# Substitutions in a nanobody against thioredoxin

Target, thioredoxin from the Terrabacteria group: MEKEISSYEEFKEEIKEGTVLVDFYAIWCGPCQMLSPIIEEIANEHPEIKVLRVNTDKVQEAAAAYNIYSIPTLLYFKDGNLVDQSVGYRPKNSILAFLKIK

Starting binder, a nanobody, with both chains numbered sequentially: QVQLVESGGGLVQAGGSLRLSCAASGSTSNIEKMGWYRQAPGKQREVVATSLSGGTTTYADSVKGRFTISRDNDKNTVDLQMNNLKPEDTADYYCRAEKLVNGLGIVSYWGQGTQVTVSS

A model of the two together, with the target as the first chain:
Amino acid sequence: MEKEISSYEEFKEEIKEGTVLVDFYAIWCGPCQMLSPIIEEIANEHPEIKVLRVNTDKVQEAAAAYNIYSIPTLLYFKDGNLVDQSVGYRPKNSILAFLKIK
Amino acid sequence: QVQLVESGGGLVQAGGSLRLSCAASGSTSNIEKMGWYRQAPGKQREVVATSLSGGTTTYADSVKGRFTISRDNDKNTVDLQMNNLKPEDTADYYCRAEKLVNGLGIVSYWGQGTQVTVSS
């Protein structure tokens, strides 16, 4: 299930535990719009992954904290630790590989 | 690469006006968003106003009704008209451009900033 993050404080709490995928985006961003349905499919297929959406125009502190200078950007956390980062649009199979999912 | 050059900053008394200008040069095709951000001493950088290429604009609540952003897509400039300035508006003001690259992502570019000081 995807969750829209509304503050940097909420972002920090949500990434503390478990396997977390974060999608940094903006509403006007074409590549982000292409990625969004793919992330939704993955969230539905893999309930063990917590999927967070962060609108960089609304939650700028989170984007600044992780030096997000390009969108879309995916961050992958395990138990509060940033494991990997993916910049730009990618098709589903590439995102599954990034997440280490068969 | 996109280069951004700000101008128009300076010292002004409270209640006064300034106009900031930002010019983009270099590889300026597909700039989707331009905007103004500011950072006061000891504070985090914050958005002031933004303009999408299609004309949609946004403003921080603290500047609504006092500041006006305008953008010229042909000249690749974005200006910020600042009226009724307050000491709280004192900050370094930065221009930002966000450009679609290779159809796959939006990349941000920043200017070096221009200082605005509003004296009481």
């Amino acid at each position: 299930m995807e969750k829209e993050i509304s503050s940097y404080e909420e972002f920090k709490e949500e990434i503390k535990e478990g396997t977390v995928l974060v999608d940094f985006y903006a509403i006007w961003c074409g590549p982000c719009q292409m990625l969004s349905p793919i992330i939704e499919e993955i969230a539905n297929e893999h309930p063990e992954i917590k999927v967070l959406r962060v609108n960089t125009d609304k939650v700028q502190e989170a984007a600044a904290a992780y030096n997000i200078y390009s969108i879309p950007t995916l961050l992958y956390f395990k138990d509060g630790n940033l494991v990997d980062q993916s910049v730009g649009y990618r098709p589903k199979n590439s995102i599954l590989a990034f997440l280490k999912i068969k | 690469q996109v280069q951004l050059v700000e101008s128009g900053g300076g010292l002004v008394q409270a209640g006064g006006s300034l106009r900031l200008s930002c010019a983009a040069s270099g590889s300026t095709s597909n700039i989707e968003k331009m905007g103004w951000y500011r950072q006061a001493p000891g504070k985090q950088r914050e958005v002031v106003a933004t303009s999408l290429s299609g004309g949609t604009t946004t403003y921080a609540d603290s500047v609504k009704g006092r500041f006006t952003i305008s953008r010229d897509n042909d000249k690749n400039t974005v200006d910020l008209q600042m009226n009724n300035l307050k000491p709280e508006d004192t900050a370094d003001y930065y221009c930002r451009a966000e450009k679609l690259v290779n159809g796959l992502g939006i990349v941000s570019y920043w200017g070096q900033g221009t200082q605005v000081t509003v004296s009481s």

The structures and binding effects described here are computed, not measured, and experiments could turn out differently.

## Glu32→Ile with Leu100→Val

Q: Glu32 sits in CDR1, the binder's first binding loop, and Leu100 in CDR3, its third. What happens when Glu32→Ile and Leu100→Val are made together?

A: This variant is predicted to weaken binding greatly, so the starting design stays as the reference. In the reference, the binder's Glu32 lies against the target's Trp28, and its Leu100 against the target's Pro31. The model finds no reliable placement for the variant, so there are no new contacts to compare. Valine is smaller than leucine and may fill the space by Pro31 less well, but the pair cannot show which substitution does the harm.

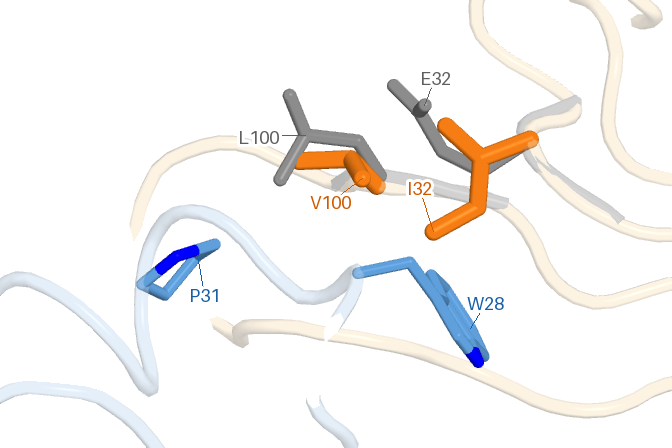
Glu32→Ile and Leu100→Val, laid onto the earlier design's pose, with the old side chains in gray, the new ones in orange and the target's Trp28 and Pro31 in blue. Throughout, dashed lines are the polar contacts of just the one model drawn; the description keeps to bonds found in a majority of the models.

## Leu104→Tyr with Val107→Ser

Q: Both residues are in CDR3. How does the binder fare with Leu104→Tyr and Val107→Ser?

A: Predicted affinity falls steeply, and the reference is kept. Leu104 of the binder covers the target's Tyr89 and pairs with it backbone to backbone, while Val107 makes only slight contact with the target's Tyr69 and Ser70. The variant has no dependable modelled pose. Both substitutions add a polar hydroxyl where there was a purely greasy side chain, which may suit this area poorly, though their effects cannot be separated.

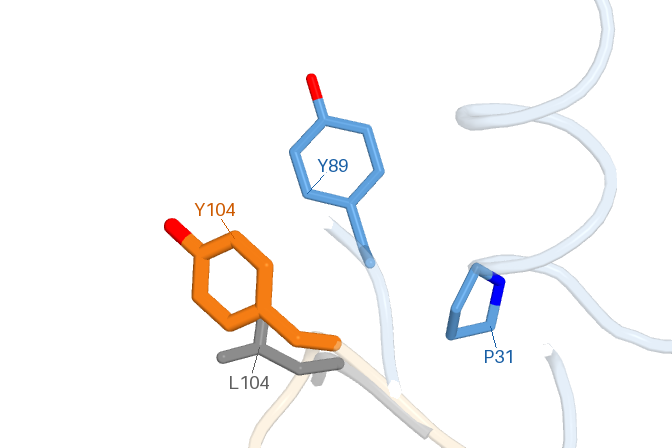
Leu104→Tyr, with the target's Pro31 and Tyr89.

## Gly105→His

Q: Gly105, in CDR3, has no side chain beyond a hydrogen. What does Gly105→His do?

A: It is predicted to improve binding, and the variant becomes the new reference. Glycine only grazes the target's Pro31, Ile71 and Pro72. Histidine instead rests against the target's Val87 and Gly88. The likely reason is simple: a side chain now covers target surface that glycine leaves open.

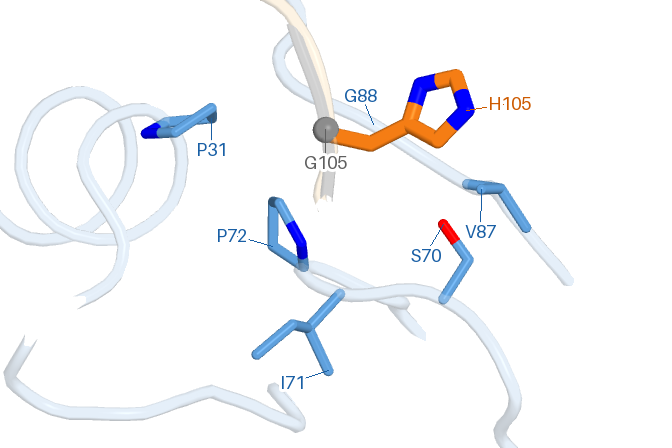
Gly105→His, with the target's Pro31, Ser70, Ile71, Pro72, Val87 and Gly88.

## Ile106→Val

Q: Next door in CDR3, Ile106→Val trims a single carbon from a greasy side chain. Does that matter?

A: The variant scores above the reference and replaces it. The contacts do not say why, because they are the same before and after: this binder residue touches the target's Trp28, Cys29 and Ile71, pairs backbone to backbone with Ile71, and uses its own backbone to hydrogen-bond Ser70. Valine may simply fit a little more easily, being smaller.

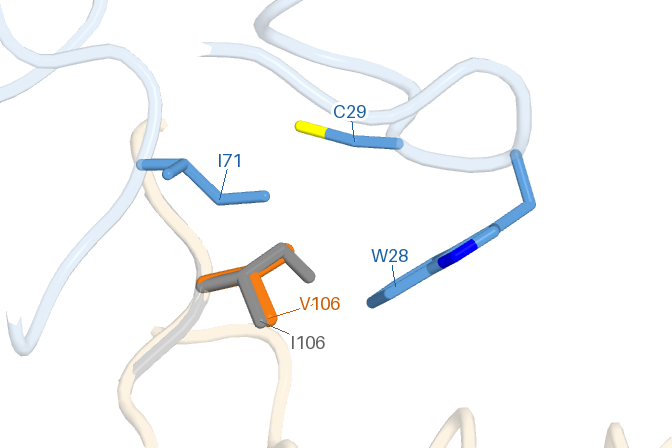
Ile106→Val, with the target's Trp28, Cys29 and Ile71.

## Leu104→Arg

Q: Leu104→Arg puts a long, positively charged side chain in CDR3. What follows?

A: Predicted binding is greatly reduced, and the reference stands. Leucine's contact with the target's Tyr89 is greasy, and the backbone pairing lies alongside it. With arginine, the model gives no trustworthy pose. A plausible reason is that a charge is costly to bury where leucine sat against an aromatic ring.

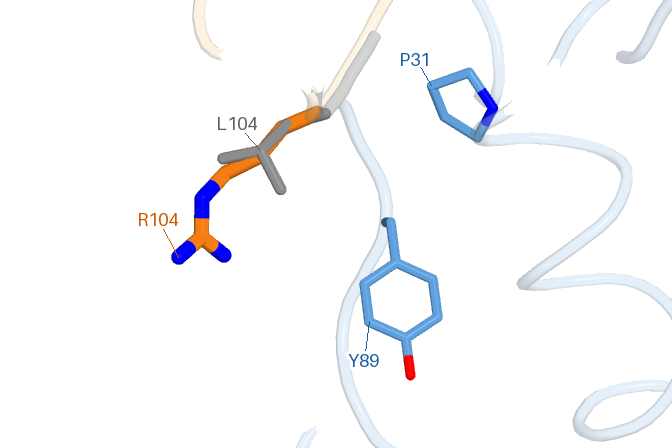
Leu104→Arg, with the target's Pro31 and Tyr89.

## Leu52→Tyr

Q: Leu52 belongs to CDR2, the second binding loop. How does Leu52→Tyr score?

A: Far below the reference, which is retained. The binder's Leu52 lies against the target's Trp28, and the tyrosine variant cannot be placed with any certainty. Tyrosine is bulkier and more polar than leucine, so it may not fit the same space beside Trp28.

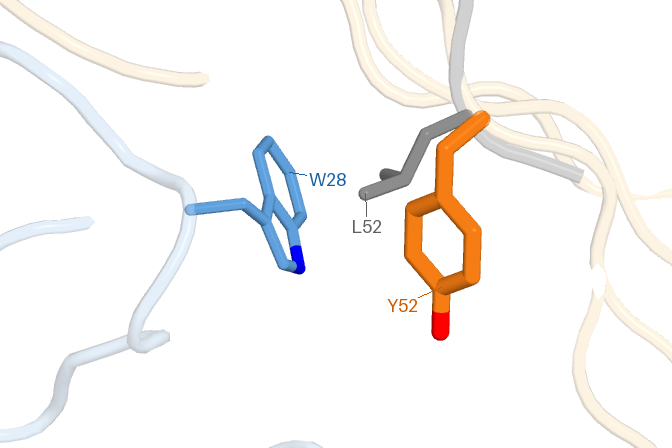
Leu52→Tyr, laid onto the earlier design's pose, with the target's Trp28.

## Ser108→Met

Q: Ser108, near the end of CDR3, is small and polar. What does Ser108→Met, a long greasy replacement, bring?

A: It is predicted to impair binding severely, and the reference does not change. Yet the backbone pairing with the target's Tyr69 survives, and methionine adds contact with Tyr69 and Ser70. Elsewhere, the binder's Tyr37 and Arg96 gain polar links to the target's Asp57, and His105 moves from Gly88 to Val87. Against that, Glu32 leaves Trp28 and Val106 loses its backbone hydrogen bond to Ser70. The larger side chain may be disturbing its neighbors: added contact is not always added affinity.

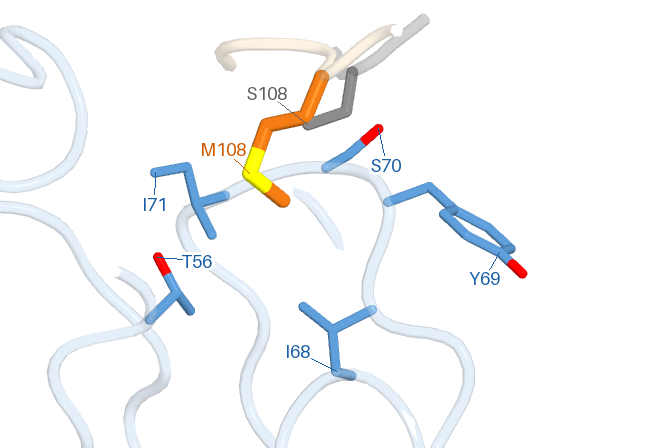
Ser108→Met, with the target's Thr56, Ile68, Tyr69, Ser70 and Ile71.

## Lys33→Asn with Gly103→Met

Q: Lys33 is in CDR1 and Gly103 in CDR3. What is the result of Lys33→Asn plus Gly103→Met?

A: Predicted affinity drops sharply, leaving the reference in place. Lys33 of the binder rests on the target's Trp28 and forms a salt bridge with Asp57. Asparagine, shorter and uncharged, loses that bridge and only skims Trp28. Position 103 has slight contact with Pro31 both before and after. Arg96 picks up a salt bridge with Asp57, but that does not rescue the variant. Losing lysine's charge is a likely cause, although methionine's share remains unknown.

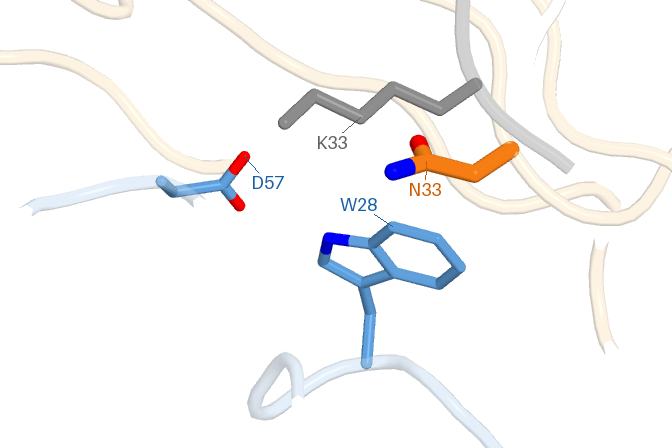
Lys33→Asn, with the target's Trp28 and Asp57.

## Glu98→Val

Q: Glu98, in CDR3, is negatively charged, as is the target's Asp57 nearby. What does the neutral Glu98→Val do?

A: The variant is predicted to bind much more weakly, so it is not carried forward. Valine still touches the target's Trp28, and the clash of like charges is gone. However, the binder's Glu32 and Leu52 both lose contact with Trp28, and Lys33 loses its salt bridge with Asp57. Valine may be too small to cover Trp28 well, so removing an unfavorable charge is not enough by itself.

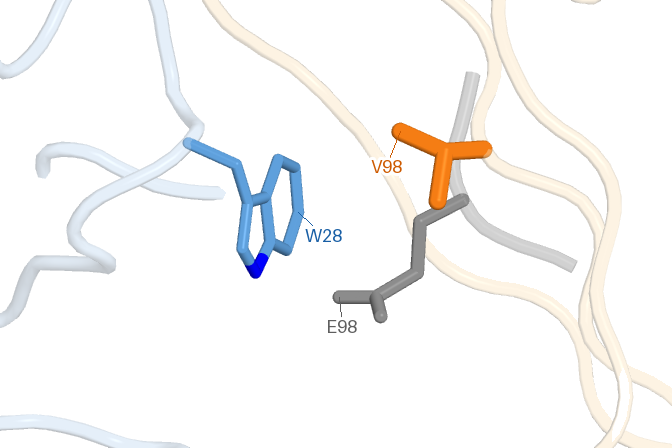
Glu98→Val, with the target's Trp28.

## Val106→Ala

Q: Position 106 now holds valine. What if Val106→Ala shortens it further?

A: Predicted binding is strongly reduced, and valine stays in the reference. Alanine keeps both backbone hydrogen bonds, to the target's Ser70 and Ile71, and still touches Trp28. Its side chain no longer reaches Cys29 or Ile71, and the binder's Leu100 comes away from Pro31. Alanine is probably too small to fill this spot.

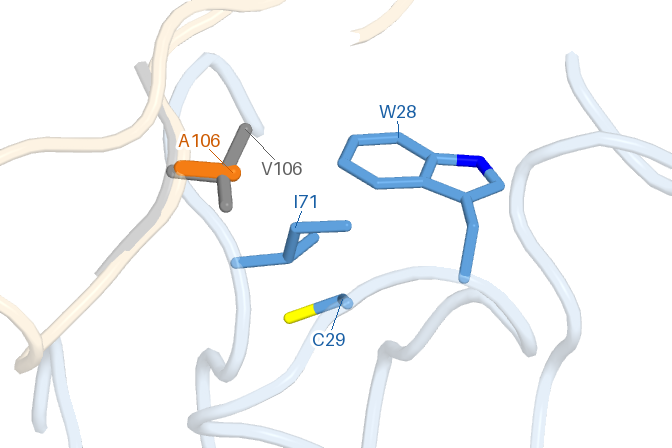
Val106→Ala, with the target's Trp28, Cys29 and Ile71.

## Leu52→Ile with His105→Gly

Q: One substitution is in CDR2, and the other returns a CDR3 position to glycine. How do Leu52→Ile and His105→Gly perform together?

A: They score far below the reference, which is unchanged. Leu52 had been resting on the target's Trp28 and His105 on Gly88; the variant yields no reliable pose. Removing the side chain at 105 gives up its cover over the target, a likely part of the loss, but the pair leaves the isoleucine's effect unresolved.

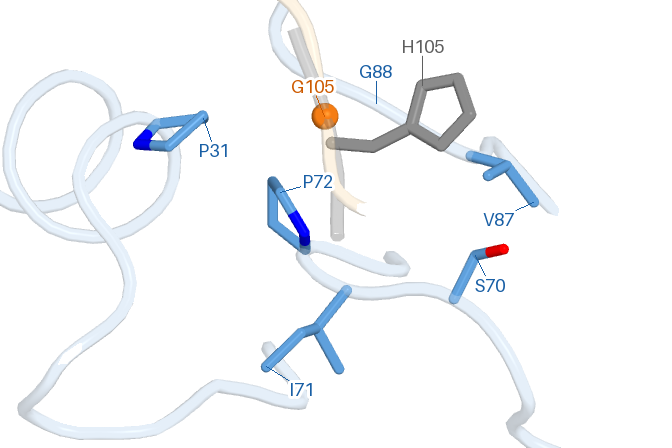
His105→Gly, with the target's Pro31, Ser70, Ile71, Pro72, Val87 and Gly88.

## Glu98→Trp with His105→Ile

Q: Both CDR3 positions become greasy, one of them with a large aromatic ring. Where do Glu98→Trp and His105→Ile lead?

A: To a predicted improvement in binding, and to a new reference. Tryptophan keeps the contact with the target's Trp28 without the like charge near Asp57. Isoleucine reaches Ser70, Val87 and Gly88, where histidine touched only Gly88. The binder's Val47 also meets Gln60, and the side chain of Ser108 hydrogen-bonds the backbone of Tyr69, while Val106 gives up its backbone bond to Ser70. Broader greasy cover is a reasonable explanation, but the gain belongs to the pair.

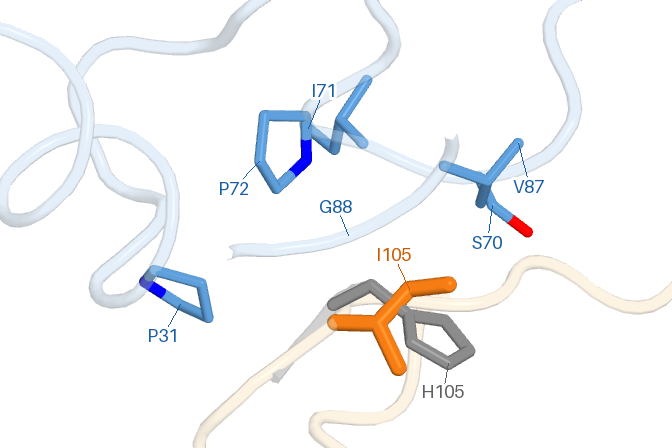
His105→Ile, with the target's Pro31, Ser70, Ile71, Pro72, Val87 and Gly88.

## Gly103→Leu

Q: What does Gly103→Leu, a greasy side chain in place of none, change in CDR3?

A: Predicted binding is essentially unchanged, and glycine stays in the reference. Either residue has only faint contact with the target's Pro31 and Met34. The added bulk seems to find little target surface to cover.

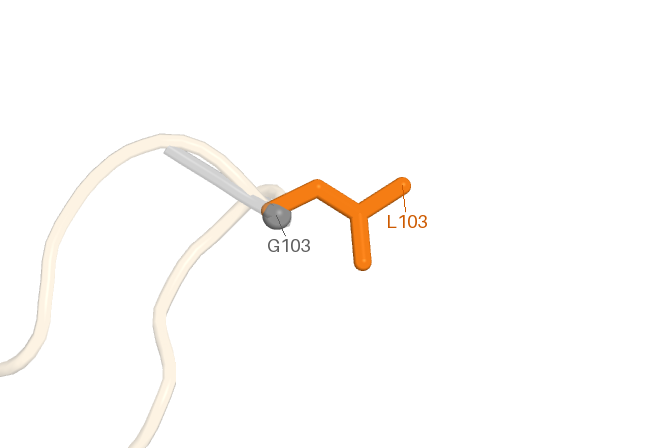
Gly103→Leu, with no target residue close enough to be drawn.

## Leu52→Trp with Trp98→Met

Q: Here the tryptophan in CDR3 goes and another appears in CDR2. Can Leu52→Trp and Trp98→Met trade places successfully?

A: No: predicted affinity falls heavily, and the reference holds. Both new residues still touch the target's Trp28, and the binder's Gln44 gains contact and a hydrogen bond with Glu61. But Glu32 leaves Trp28, Val47 leaves Gln60, and the Ser108 side chain loses its bond to the backbone of Tyr69. Methionine lacks tryptophan's aromatic breadth, which may matter at 98, though either substitution could be responsible.

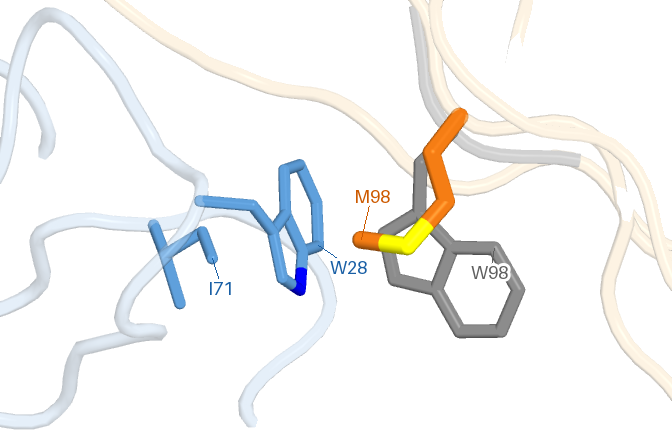
Trp98→Met, with the target's Trp28 and Ile71.

## Leu104→Phe

Q: Leu104→Phe is aromatic but has neither charge nor hydroxyl. How is it received?

A: The variant scores level with the reference, and leucine is kept. Phenylalanine preserves both the contact with the target's Tyr89 and the backbone pairing. This position appears to accept a different greasy shape.

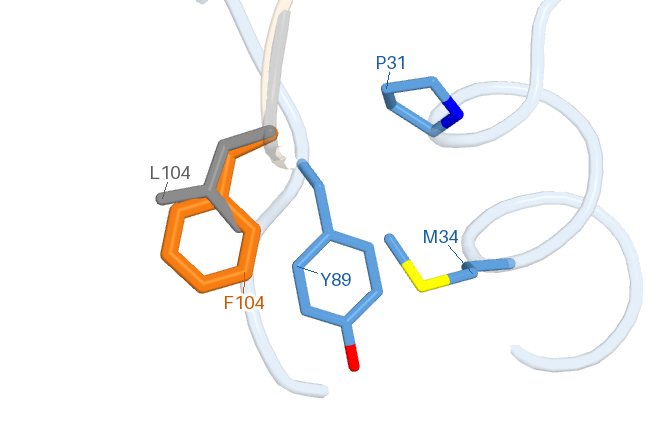
Leu104→Phe, with the target's Pro31, Met34 and Tyr89.

## Trp98→Leu with Gly103→Val

Q: What comes of Trp98→Leu and Gly103→Val, both in CDR3?

A: The pair is predicted to weaken binding greatly, so neither is adopted. The contacts hardly explain it: leucine still touches the target's Trp28, position 103 still only grazes Pro31 and Met34, and Val106 even gains contact with Pro31. The smaller, non-aromatic side chain at 98 may cover Trp28 less fully, but valine at 103 could contribute too.

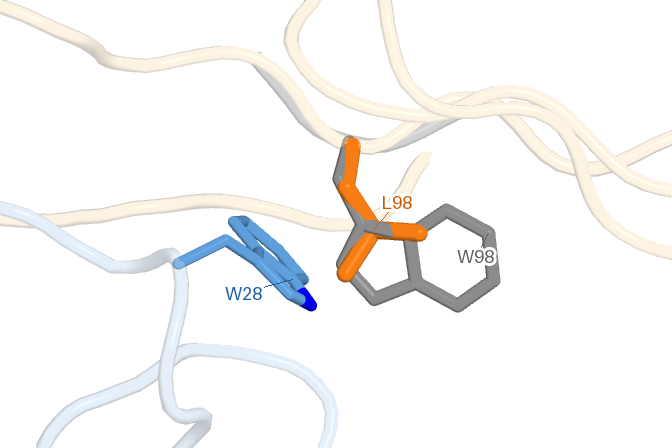
Trp98→Leu, with the target's Trp28.

## Lys33→Thr with Val107→Gln

Q: Lys33→Thr removes a charge from CDR1, and Val107→Gln adds polarity to CDR3. What is the outcome?

A: Predicted binding is much reduced, and the reference remains. Threonine still touches the target's Trp28 but cannot keep the salt bridge with Asp57. Position 107 keeps its slight contact with Tyr69 and Ser70. Elsewhere, Glu32 leaves Trp28, Val47 leaves Gln60 and Ile105 leaves Ser70, while Tyr37 gains a hydrogen bond to Asp57. The lost lysine charge is again a likely factor, but not an isolated one.

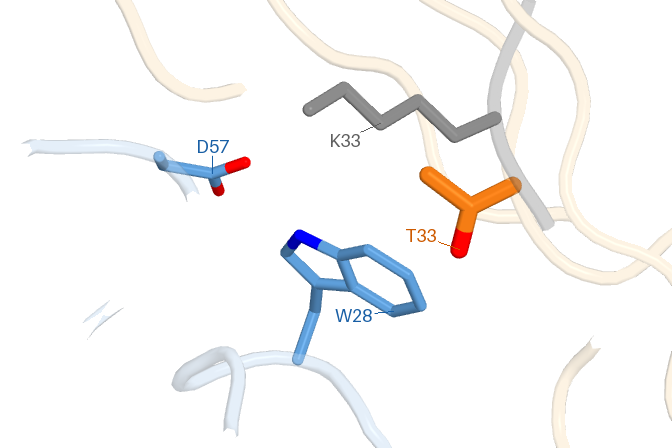
Lys33→Thr, with the target's Trp28 and Asp57.

## The best design

The best design overall is the variant made by Glu98→Trp with His105→Ile. Relative to the starting binder it carries Trp98, Ile105 and Val106, and its predicted binding is far stronger.

Best design: QVQLVESGGGLVQAGGSLRLSCAASGSTSNIEKMGWYRQAPGKQREVVATSLSGGTTTYADSVKGRFTISRDNDKNTVDLQMNNLKPEDTADYYCRAWKLVNGLIVVSYWGQGTQVTVSS

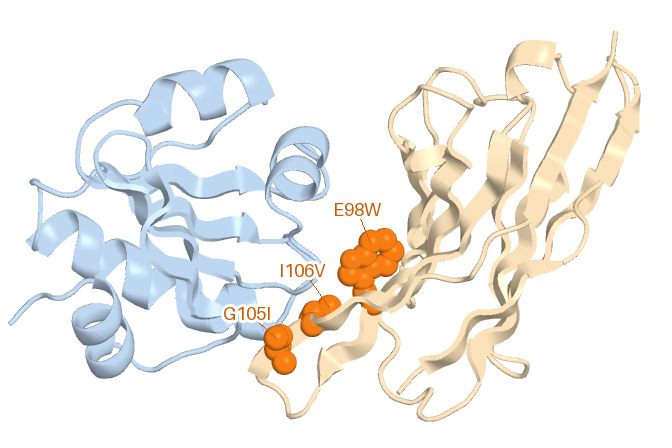
The whole final complex, with the target in pale blue, the binder in pale orange and the side chains that differ from the start as orange spheres.

## What this target wants from a binder

The predictions favor a binder that surrounds the target's Trp28. In the best design, Glu32, Lys33, Leu52, Trp98 and Val106 all touch it. Position 98 does best with a large aromatic side chain: valine fails alone, and methionine and leucine fail in pairs. Leucine is the safest choice at 52, since tyrosine fails alone, while isoleucine and tryptophan fail only in company.

Keep a positive charge at 33 to meet the target's Asp57. Both uncharged replacements lose that salt bridge and score far lower, though each arrives with a second substitution.

Along the rest of CDR3, position 104 wants a greasy side chain against Tyr89: leucine and phenylalanine score alike, and arginine should be avoided. Position 105 needs a side chain to cover the area around Val87 and Gly88; histidine beats glycine, and isoleucine is part of a further gain. Position 106 favors valine, with alanine too small. Position 108 should stay serine rather than methionine.

Leu100 against Pro31 and Glu32 against Trp28 are worth keeping, but they were changed only together. Position 103 tolerates leucine and offers little to gain, and position 107 was never tested alone.